Mutating a nanobody against a Metarhizium CFEM domain protein

The starting design is a 118-residue nanobody (VHH) set against an extracellular membrane CFEM domain-containing protein from the fungus Metarhizium. The structures and binding outcomes described here all come from a structure prediction model, and none has been measured.

Target sequence, possibly one domain of the protein: MASRCKNNEQWSTTPTDLAAMHASIVAIALALLKGTMAGYAEVCLNKDRGCIDYRVTKDCCAAVGGQQHFEERSHICISNDLCEGNGVNIGAMVNCCEARGAGSRELPYSGFCSATEVPPRC

Starting nanobody: EVQLVESGGGLVQPGGSLTLSCAASGSVSNIHVMAWYRQAPGKKRELVAGIFDNGIASYADSVKGRFTISRDNAKNSVYLQMNSLRAEDTAVYYCAVNLEVLIPDIHWGQGTLVTVSS

Predicted starting complex, target first:
């Protein structure tokens, strides 16, 4: 009876009409690959330990302009869009983590608004 | 153990309004997400609206602008205000909660029937 949150079928790899993207195809594809990628969850990582850096993740989650919020118990930046899962500005999070000397990781959706493969907290 | 008690379902005319309520009790201290799902006959259960413990709400496209979700964390309760009801809103509405992000701890109510008919 678990609710199904369907994020894995609709993410950024499926343009529906490539033939209509004439002179702007490269510009649109680059934007989709760089700064417009949206995702379910993101964390900043301590580069030496590979664990979630609480302060950097929290500050970056608040600072970048996404539909996202920091979840205090798990220390992850998570989408405000519960089960449709595309609120986190992944590219901006990656840039913010890196600017503060951290690594980063996008977290997979695990159903019913949860995440999997979550690194340990530092 | 967690128990969910739903109320507020019933029969209503098209264009009408209804408020659903759900109270969580038992071994709850912090509920990550409280949500309403619905299932019409012959259809899959679908998310209607959900709300995080910080008050951020999310809605299915089909109900945006007509439904409002809210929660009262002190009472462990979630509410669904349904306005401008349509025949296609007819369904059994289920309250659901997920207690945790990392290890889902999901509980469901028994459902309350909403019928929109002239």
């Amino acid at each position: 009876m678990a609710s199904r949150c369907k994020n894995n079928e609709q993410w950024s790899t499926t343009p529906t009409d490539l033939a209509a993207m004439h002179a702007s195809i490269v510009a649109i594809a680059l934007a989709l690959l760089k700064g417009t990628m949206a995702g379910y969850a993101e964390v900043c990582l301590n580069k030496d330990r590979g664990c979630i850096d609480y302060r950097v993740t929290k500050d970056c989650c608040a600072a970048v302009g996404g539909q996202q919020h920091f979840e205090e118990r798990s220390h992850i930046c998570i989408s405000n869009d519960l089960c449709e899962g595309n609120g986190v500005n992944i590219g901006a999070m990656v840039n913010c983590c890196e600017a503060r000397g951290a690594g980063s990781r996008e977290l997979p959706y695990s159903g019913f608004c949860s995440a999997t493969e979550v690194p340990p907290r530092c | 153990e967690v128990q969910l008690v739903e109320s507020g379902g019933g029969l209503v005319q098209p264009g009408g309004s209804l408020t659903l309520s759900c109270a969580a009790s038992g071994s709850v201290s912090n509920i990550h997400v409280m949500a309403w799902y619905r299932q019409a006959p012959g259809k899959k259960r679908e998310l209607v609206a959900g709300i995080f413990d910080n008050g951020i709400a999310s809605y299915a496209d089909s109900v945006k602008g007509r439904f409002t979700i809210s929660r009262d964390n002190a009472k462990n309760s979630v509410y669904l205000q349904m306005n401008s009801l349509r025949a296609e809103d007819t369904a059994v509405y289920y309250c659901a909660v997920n207690l945790e992000v990392l290890i889902p701890d999901i509980h469901w109510g028994q459902g309350t029937l909403v019928t929109v008919s002239s």

Residues are numbered sequentially along each chain, without an antibody numbering scheme, and every mutation is in the binder.

All three binding loops meet the target. In CDR1, the backbone of Asn30 hydrogen-bonds to target Arg73, His32 rests against target Glu71, and Val33 touches target Leu82. In CDR2, Phe52 lies across target His69, Ile78, Asn80 and Leu82, sharing part of that surface with binder Ile56, while Ser58 hydrogen-bonds to the backbone of target Leu82. In CDR3, Asn98, Val101, Leu102 and Pro104 together cover target Glu71, Ser74, Phe112, Ser114 and Val118. This design is the first running best, and each variant is made from the running best and compared with it.

1. What does V101S do in CDR3? Predicted binding is essentially unchanged. Where the valine leans on target Glu71, the serine hydrogen-bonds to it and makes a backbone hydrogen bond with target Ala115. Binder His32 also bonds to target Glu71. These bonds may only repay the lost packing and the cost of displacing water, and the mutation is not kept.

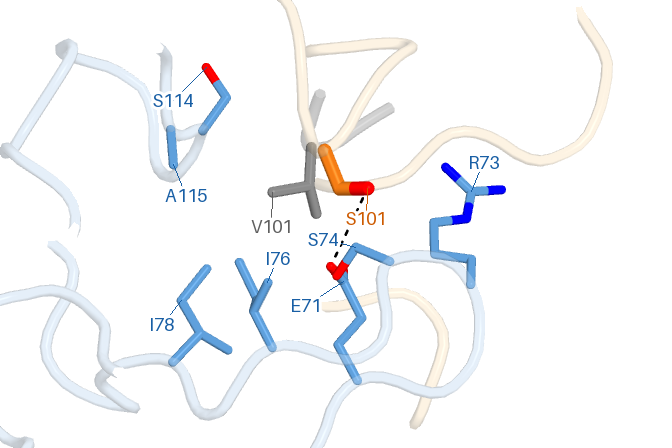
V101S, with the old side chain in gray, the new one in orange, and target residues including Glu71 and Ala115 in blue. Throughout, dashed lines are the polar contacts of just the one model drawn; the description keeps to bonds found in a majority of the models.

2. How does S58G in CDR2 fare? It is predicted to be neutral and is not kept. Glycine gives up the serine's contact with target Asp81 and its hydrogen bond to target Leu82. The pose shifts, however, so that binder His32 bonds to the backbone of target Cys113 and binder Val33 reaches target Phe112 and Cys113, which may compensate.

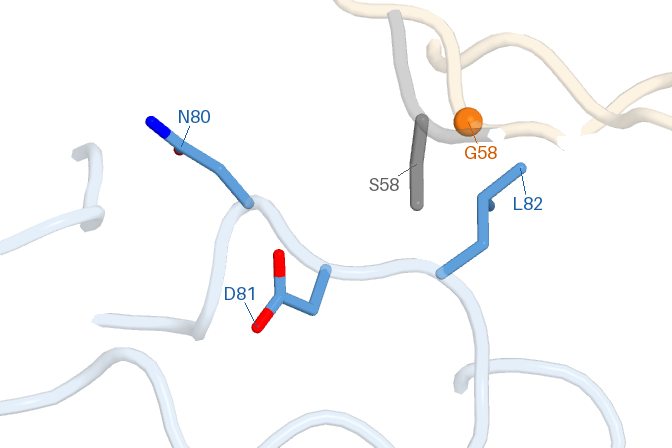
S58G beside target Asn80, Asp81 and Leu82.

3. What follows from N30Y in CDR1? Predicted binding is improved, and this variant becomes the running best. The asparagine engages target Arg73 through a backbone hydrogen bond, whereas the tyrosine lies against that arginine and hydrogen-bonds to target Glu71. An aromatic ring tipped with a hydroxyl plausibly suits this pair of charged residues.

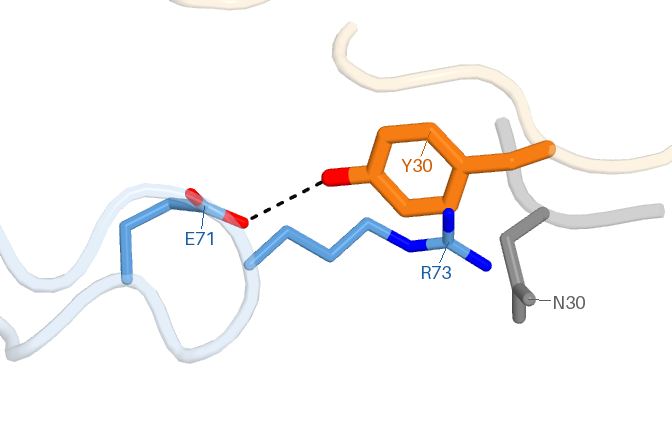
N30Y with target Glu71 and Arg73.

4. What happens with V33Y in the same loop? The variant is predicted to bind more weakly and is set aside. In the running best, the valine touches target Leu82, Phe112 and Cys113. The tyrosine keeps the last of these and adds target Cys83, but leaving two large hydrophobic side chains probably costs more than it gains.

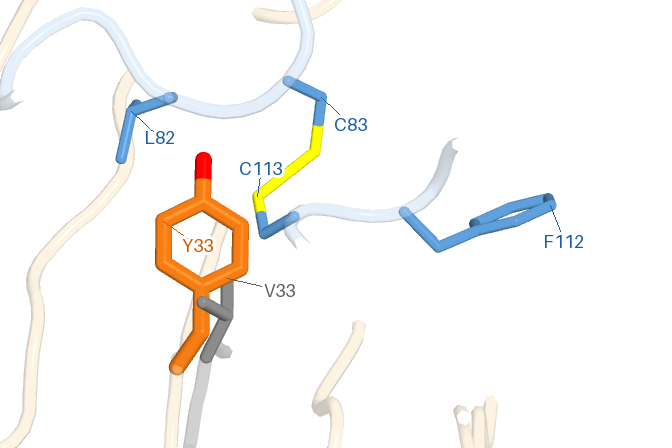
V33Y among target Leu82, Cys83, Phe112 and Cys113.

5. Does A35L, at the end of CDR1, change anything? Predicted binding stays about the same, so the alanine remains. Alanine already touches target Phe112, and the larger leucine only grazes it and target Cys113. Binder Trp108 picks up contact with target Phe112, so packing appears to be redistributed with little net gain.

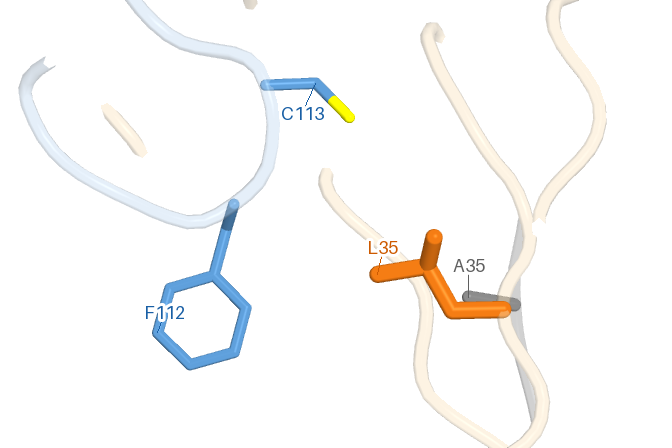
A35L near target Phe112 and Cys113.

6. What is the effect of E100D in CDR3? The predicted effect is positive, and E100D joins N30Y in the running best. The shorter acid loses the glutamate's backbone hydrogen bond to target Ser114. Meanwhile binder Asn98 gains contact with target Cys113, and binder Val101 leaves target Ser74. The loop may settle more comfortably, but the contacts do not clearly explain the gain.

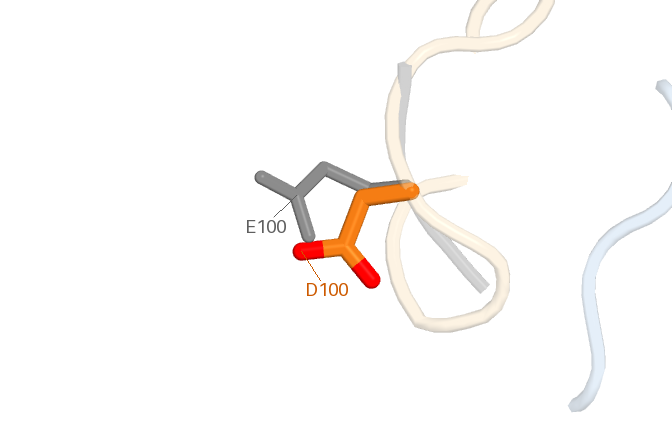
E100D, with no target residue close enough to be drawn.

7. How do Y30W/G50N/F52K act together? Predicted binding is greatly reduced, and the variant is dropped. It has no reliable modelled pose, so its new contacts cannot be read. Possible causes include losing the hydroxyl of binder Tyr30, crowding target Leu82 with an asparagine, and replacing the ring that covers target Ile78 and Leu82 with a charged chain.

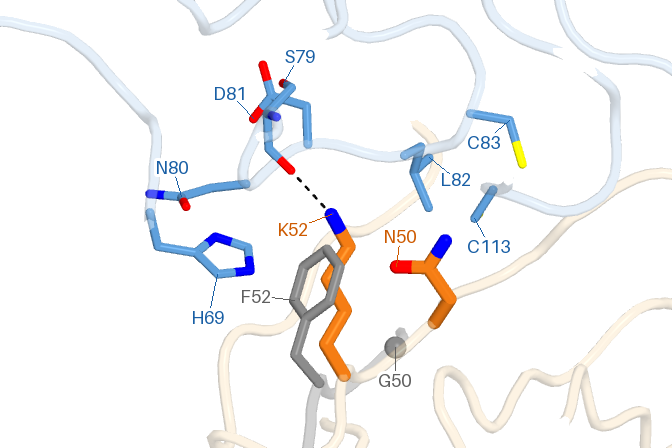
F52K and G50N with target residues including His69, Asn80 and Leu82.

8. What about Y30N/F52Y/L102G, one mutation in each loop? The combination is predicted to be strongly deleterious and is discarded. Binder Tyr52 retains the phenylalanine's partners and adds a hydrogen bond to the backbone of target Ser79. However, binder Asn30 hardly reaches target Arg73, and binder Gly102 surrenders the leucine's packing against target Ser74 and Val118. Undoing N30Y probably contributes, though each mutation's share is unknown.

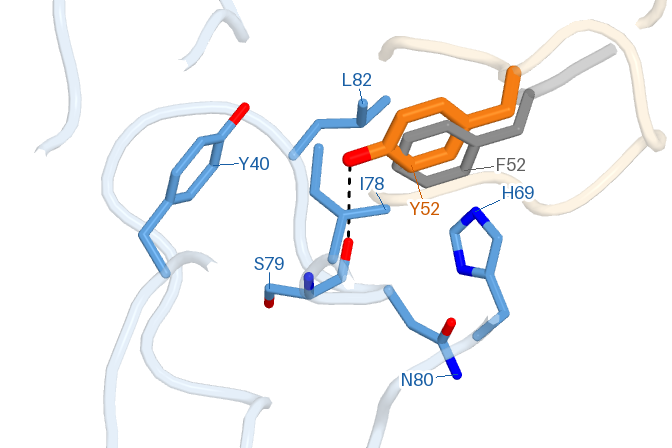
F52Y with target residues including His69, Ile78 and Ser79.

9. What comes of A35F/S58M/V101Y? It is predicted to destabilize the complex and is not kept. Each larger side chain finds partners: the phenylalanine meets target Phe112 and Cys113, the methionine target Asn80, Leu82 and Cys83, and the tyrosine target Arg73 and Ser74. Yet the pose shifts, and binder Val33 and Phe52 both lose target Leu82. The added bulk may displace more useful packing.

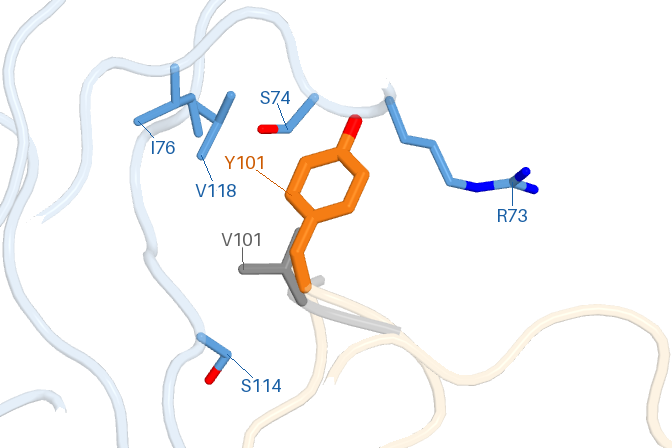
V101Y near target Arg73, Ser74 and Ile76, with the old binder laid onto the new pose.

10. How does CDR1 respond to H32L? Predicted binding is reduced, so the running best stands. Leucine rests against target Glu71 but cannot reproduce the histidine's hydrogen bond to the backbone of target Cys113. Binder Ser58 also loses its bond to target Leu82, and binder Val101 leaves target Ile76. New contacts elsewhere with target Phe112 and Glu84 apparently fall short of replacing them.

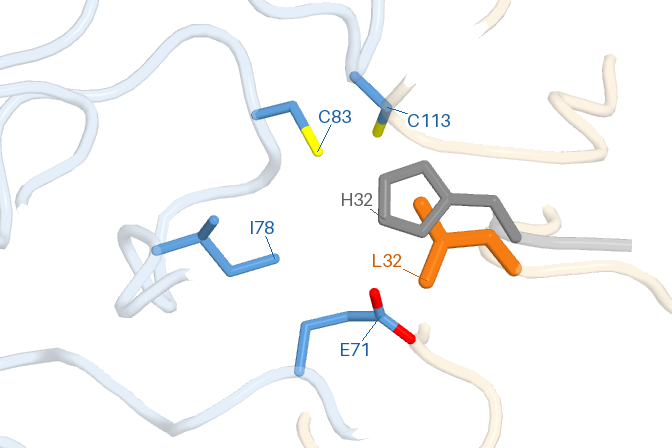
H32L with target Glu71, Ile78, Cys83 and Cys113.

11. Where does F52W/L102K/I106V lead? The variant is predicted to bind more weakly and is set aside. The lysine and valine keep their predecessors' partners, while the tryptophan trades target Ile78 for Asp81. Binder Val33 also loses target Leu82, and binder Val101 loses target Ile76. Poorer hydrophobic packing is a plausible cause, but it cannot be assigned to one mutation.

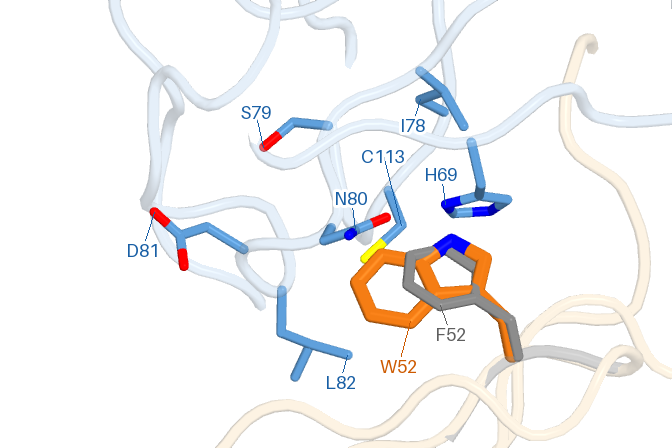
F52W with target residues including His69, Ile78, Asp81 and Leu82.

12. What does A35Y/N54S/S58G do? Its predicted effect is negative, and it is not kept. Where the alanine now has no steady contact, the tyrosine hydrogen-bonds to the backbone of target Phe112 and touches target Cys113. Binder position 54 only brushes target His69 with either residue. The glycine loses the serine's hold on target Leu82, and binder Asn98 parts from target Cys113.

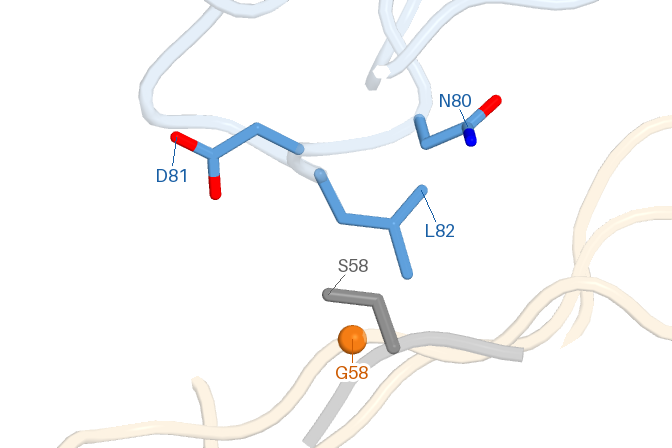
The S58G mutation of this variant, beside target Asn80, Asp81 and Leu82.

13. And S58G alone, on the present running best? Predicted binding is about unchanged, and the serine stays. The hydrogen bond to target Leu82 and the contact between binder Asn98 and target Cys113 disappear here too, so both seem dispensable. This points to A35Y or N54S, alone or in combination, in variant 12, with the bulky tyrosine the likelier cause.

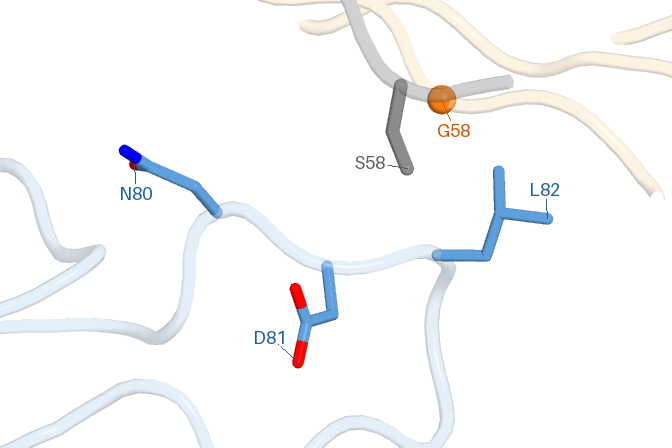
S58G alone, with target Asn80, Asp81 and Leu82.

14. What is the result of P104V in CDR3? It is predicted to be deleterious, and the proline is retained. Proline sits against target Ser110 and Ser114, which the valine only skims, and binder Val101 loses target Ile76. Because proline restricts the backbone, it may also hold the loop in a shape that fits this surface.

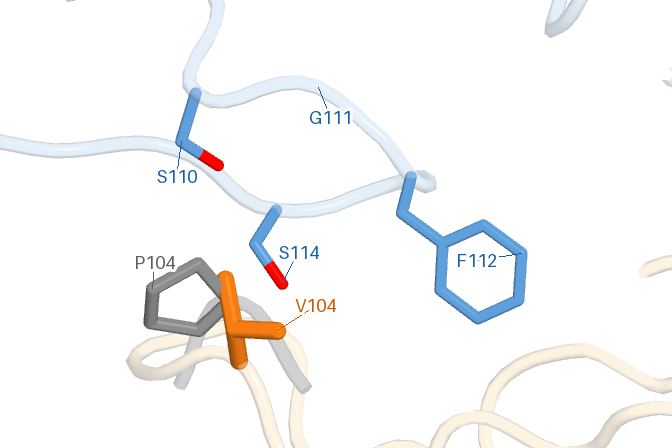
P104V near target Ser110, Gly111, Phe112 and Ser114.

15. How does V33Y/F52R/P104D compare? It is predicted to bind far more weakly and is dropped. The binder cannot be placed with confidence, so any explanation rests on the old contacts. All three original residues supply nonpolar packing, and putting charges in place of the phenylalanine and proline may be particularly costly.

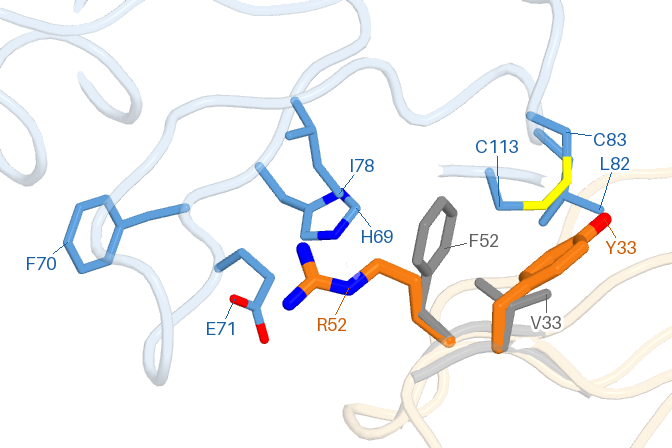
F52R and V33Y near target His69, Ile78 and Leu82, with the variant laid onto the earlier design's pose.

16. What do G50I/F52M/D53T, all in CDR2, produce? Predicted binding is sharply reduced, and none is kept. The threonine removes a negative charge near target Glu71, and the isoleucine reaches target Cys113. But the methionine lacks the phenylalanine's contact with target Ile78, binder Val33 loses target Leu82, and binder Val101 loses target Ile76. Disturbed packing seems to outweigh any relief of repulsion.

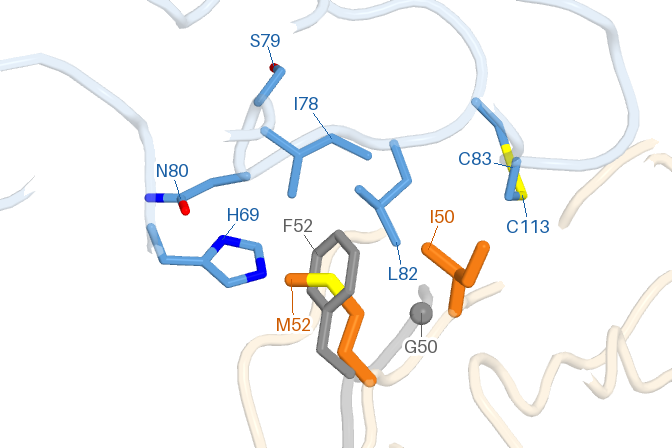
F52M and G50I with target residues including Ile78, Leu82 and Cys113.

17. What happens with H32L/V33Y/D105E? The variant is predicted to bind more tightly and becomes the running best. Both CDR1 positions leave target Cys113: the leucine meets target Glu71 and Leu82, and the tyrosine meets target Leu82 and Cys83. The glutamate stays peripheral. Binder Asn98, Pro104 and Ile106 gain target Leu82, Phe112 and Cys113, respectively, although binder Tyr30 and Ser58 lose their bonds to target Glu71 and Leu82. H32L and V33Y each reduce predicted binding alone, when neither new side chain engages target Leu82. They may therefore cooperate around it, though a contribution from D105E cannot be excluded.

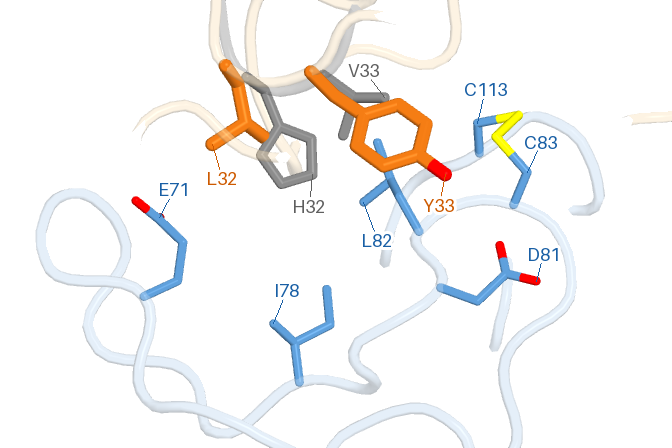
V33Y and H32L with target residues including Glu71, Leu82 and Cys83.

18. How does Y33L/F52Y/I103R fare? It is predicted to destabilize the complex greatly and is discarded. The leucine swaps target Cys83 for Cys113, the new tyrosine again bonds to the backbone of target Ser79, and the arginine, like the isoleucine, scarcely meets the target. Binder Asn98 loses target Leu82, and binder Ile106 loses target Cys113. This may undo the fit of variant 17, but with other contacts gained, the size of the drop is unexplained.

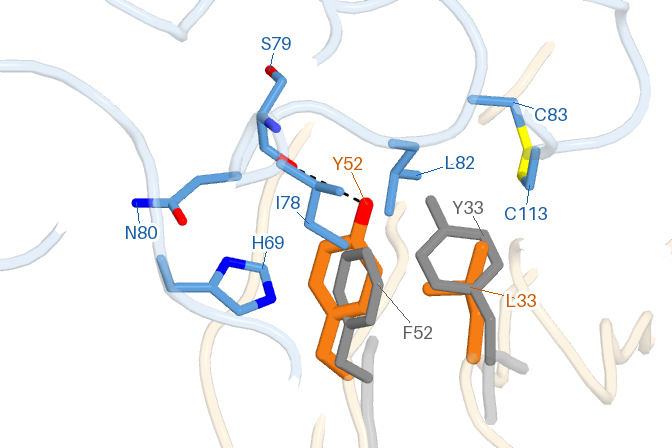
F52Y and Y33L with target residues including Ser79, Leu82 and Cys113.

The best design overall is variant 17, which carries N30Y/H32L/V33Y/E100D/D105E. Its predicted binding is greatly improved over the start, and its interface is modelled with confidence.

Final nanobody: EVQLVESGGGLVQPGGSLTLSCAASGSVSYILYMAWYRQAPGKKRELVAGIFDNGIASYADSVKGRFTISRDNAKNSVYLQMNSLRAEDTAVYYCAVNLDVLIPEIHWGQGTLVTVSS

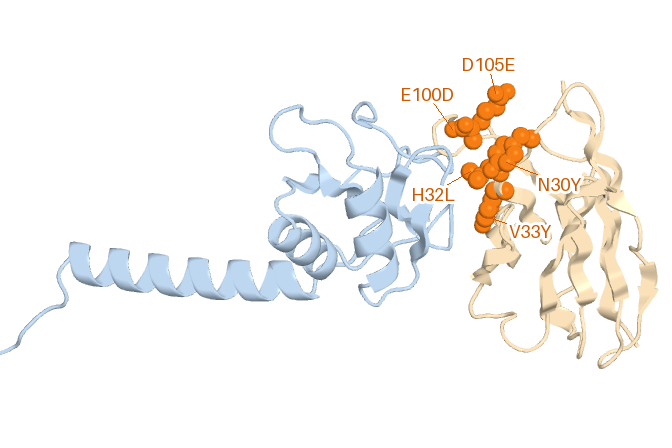
The whole final complex, with the target pale blue, the binder pale orange, and side chains that differ from the start as orange spheres.

The predictions favor a binder that surrounds target Leu82, here with Leu32, Tyr33, Phe52, Asn98 and Val101. At binder positions 32 and 33, leucine and tyrosine are favored together, in a variant that also has Glu105, but not singly. Tyrosine suits binder position 30 beside target Arg73, while binder Phe52 and Ile56 cover target His69 and Asn80. In CDR3, the predictions prefer aspartate at 100 and proline at 104, with nonpolar Leu102, Pro104 and Ile106 meeting target Val118, Phe112 and Cys113, respectively.

They argue for keeping binder Phe52, since every variant that replaces it has reduced predicted binding, although each carries other mutations too. The same caution, with the same caveat, applies to introducing aromatic residues at binder position 35. Individual hydrogen bonds from serine at binder position 58 or 101 seem to matter little. Against this target, the predictions discourage adding bulk, charge or hydrogen bonds at the expense of hydrophobic packing.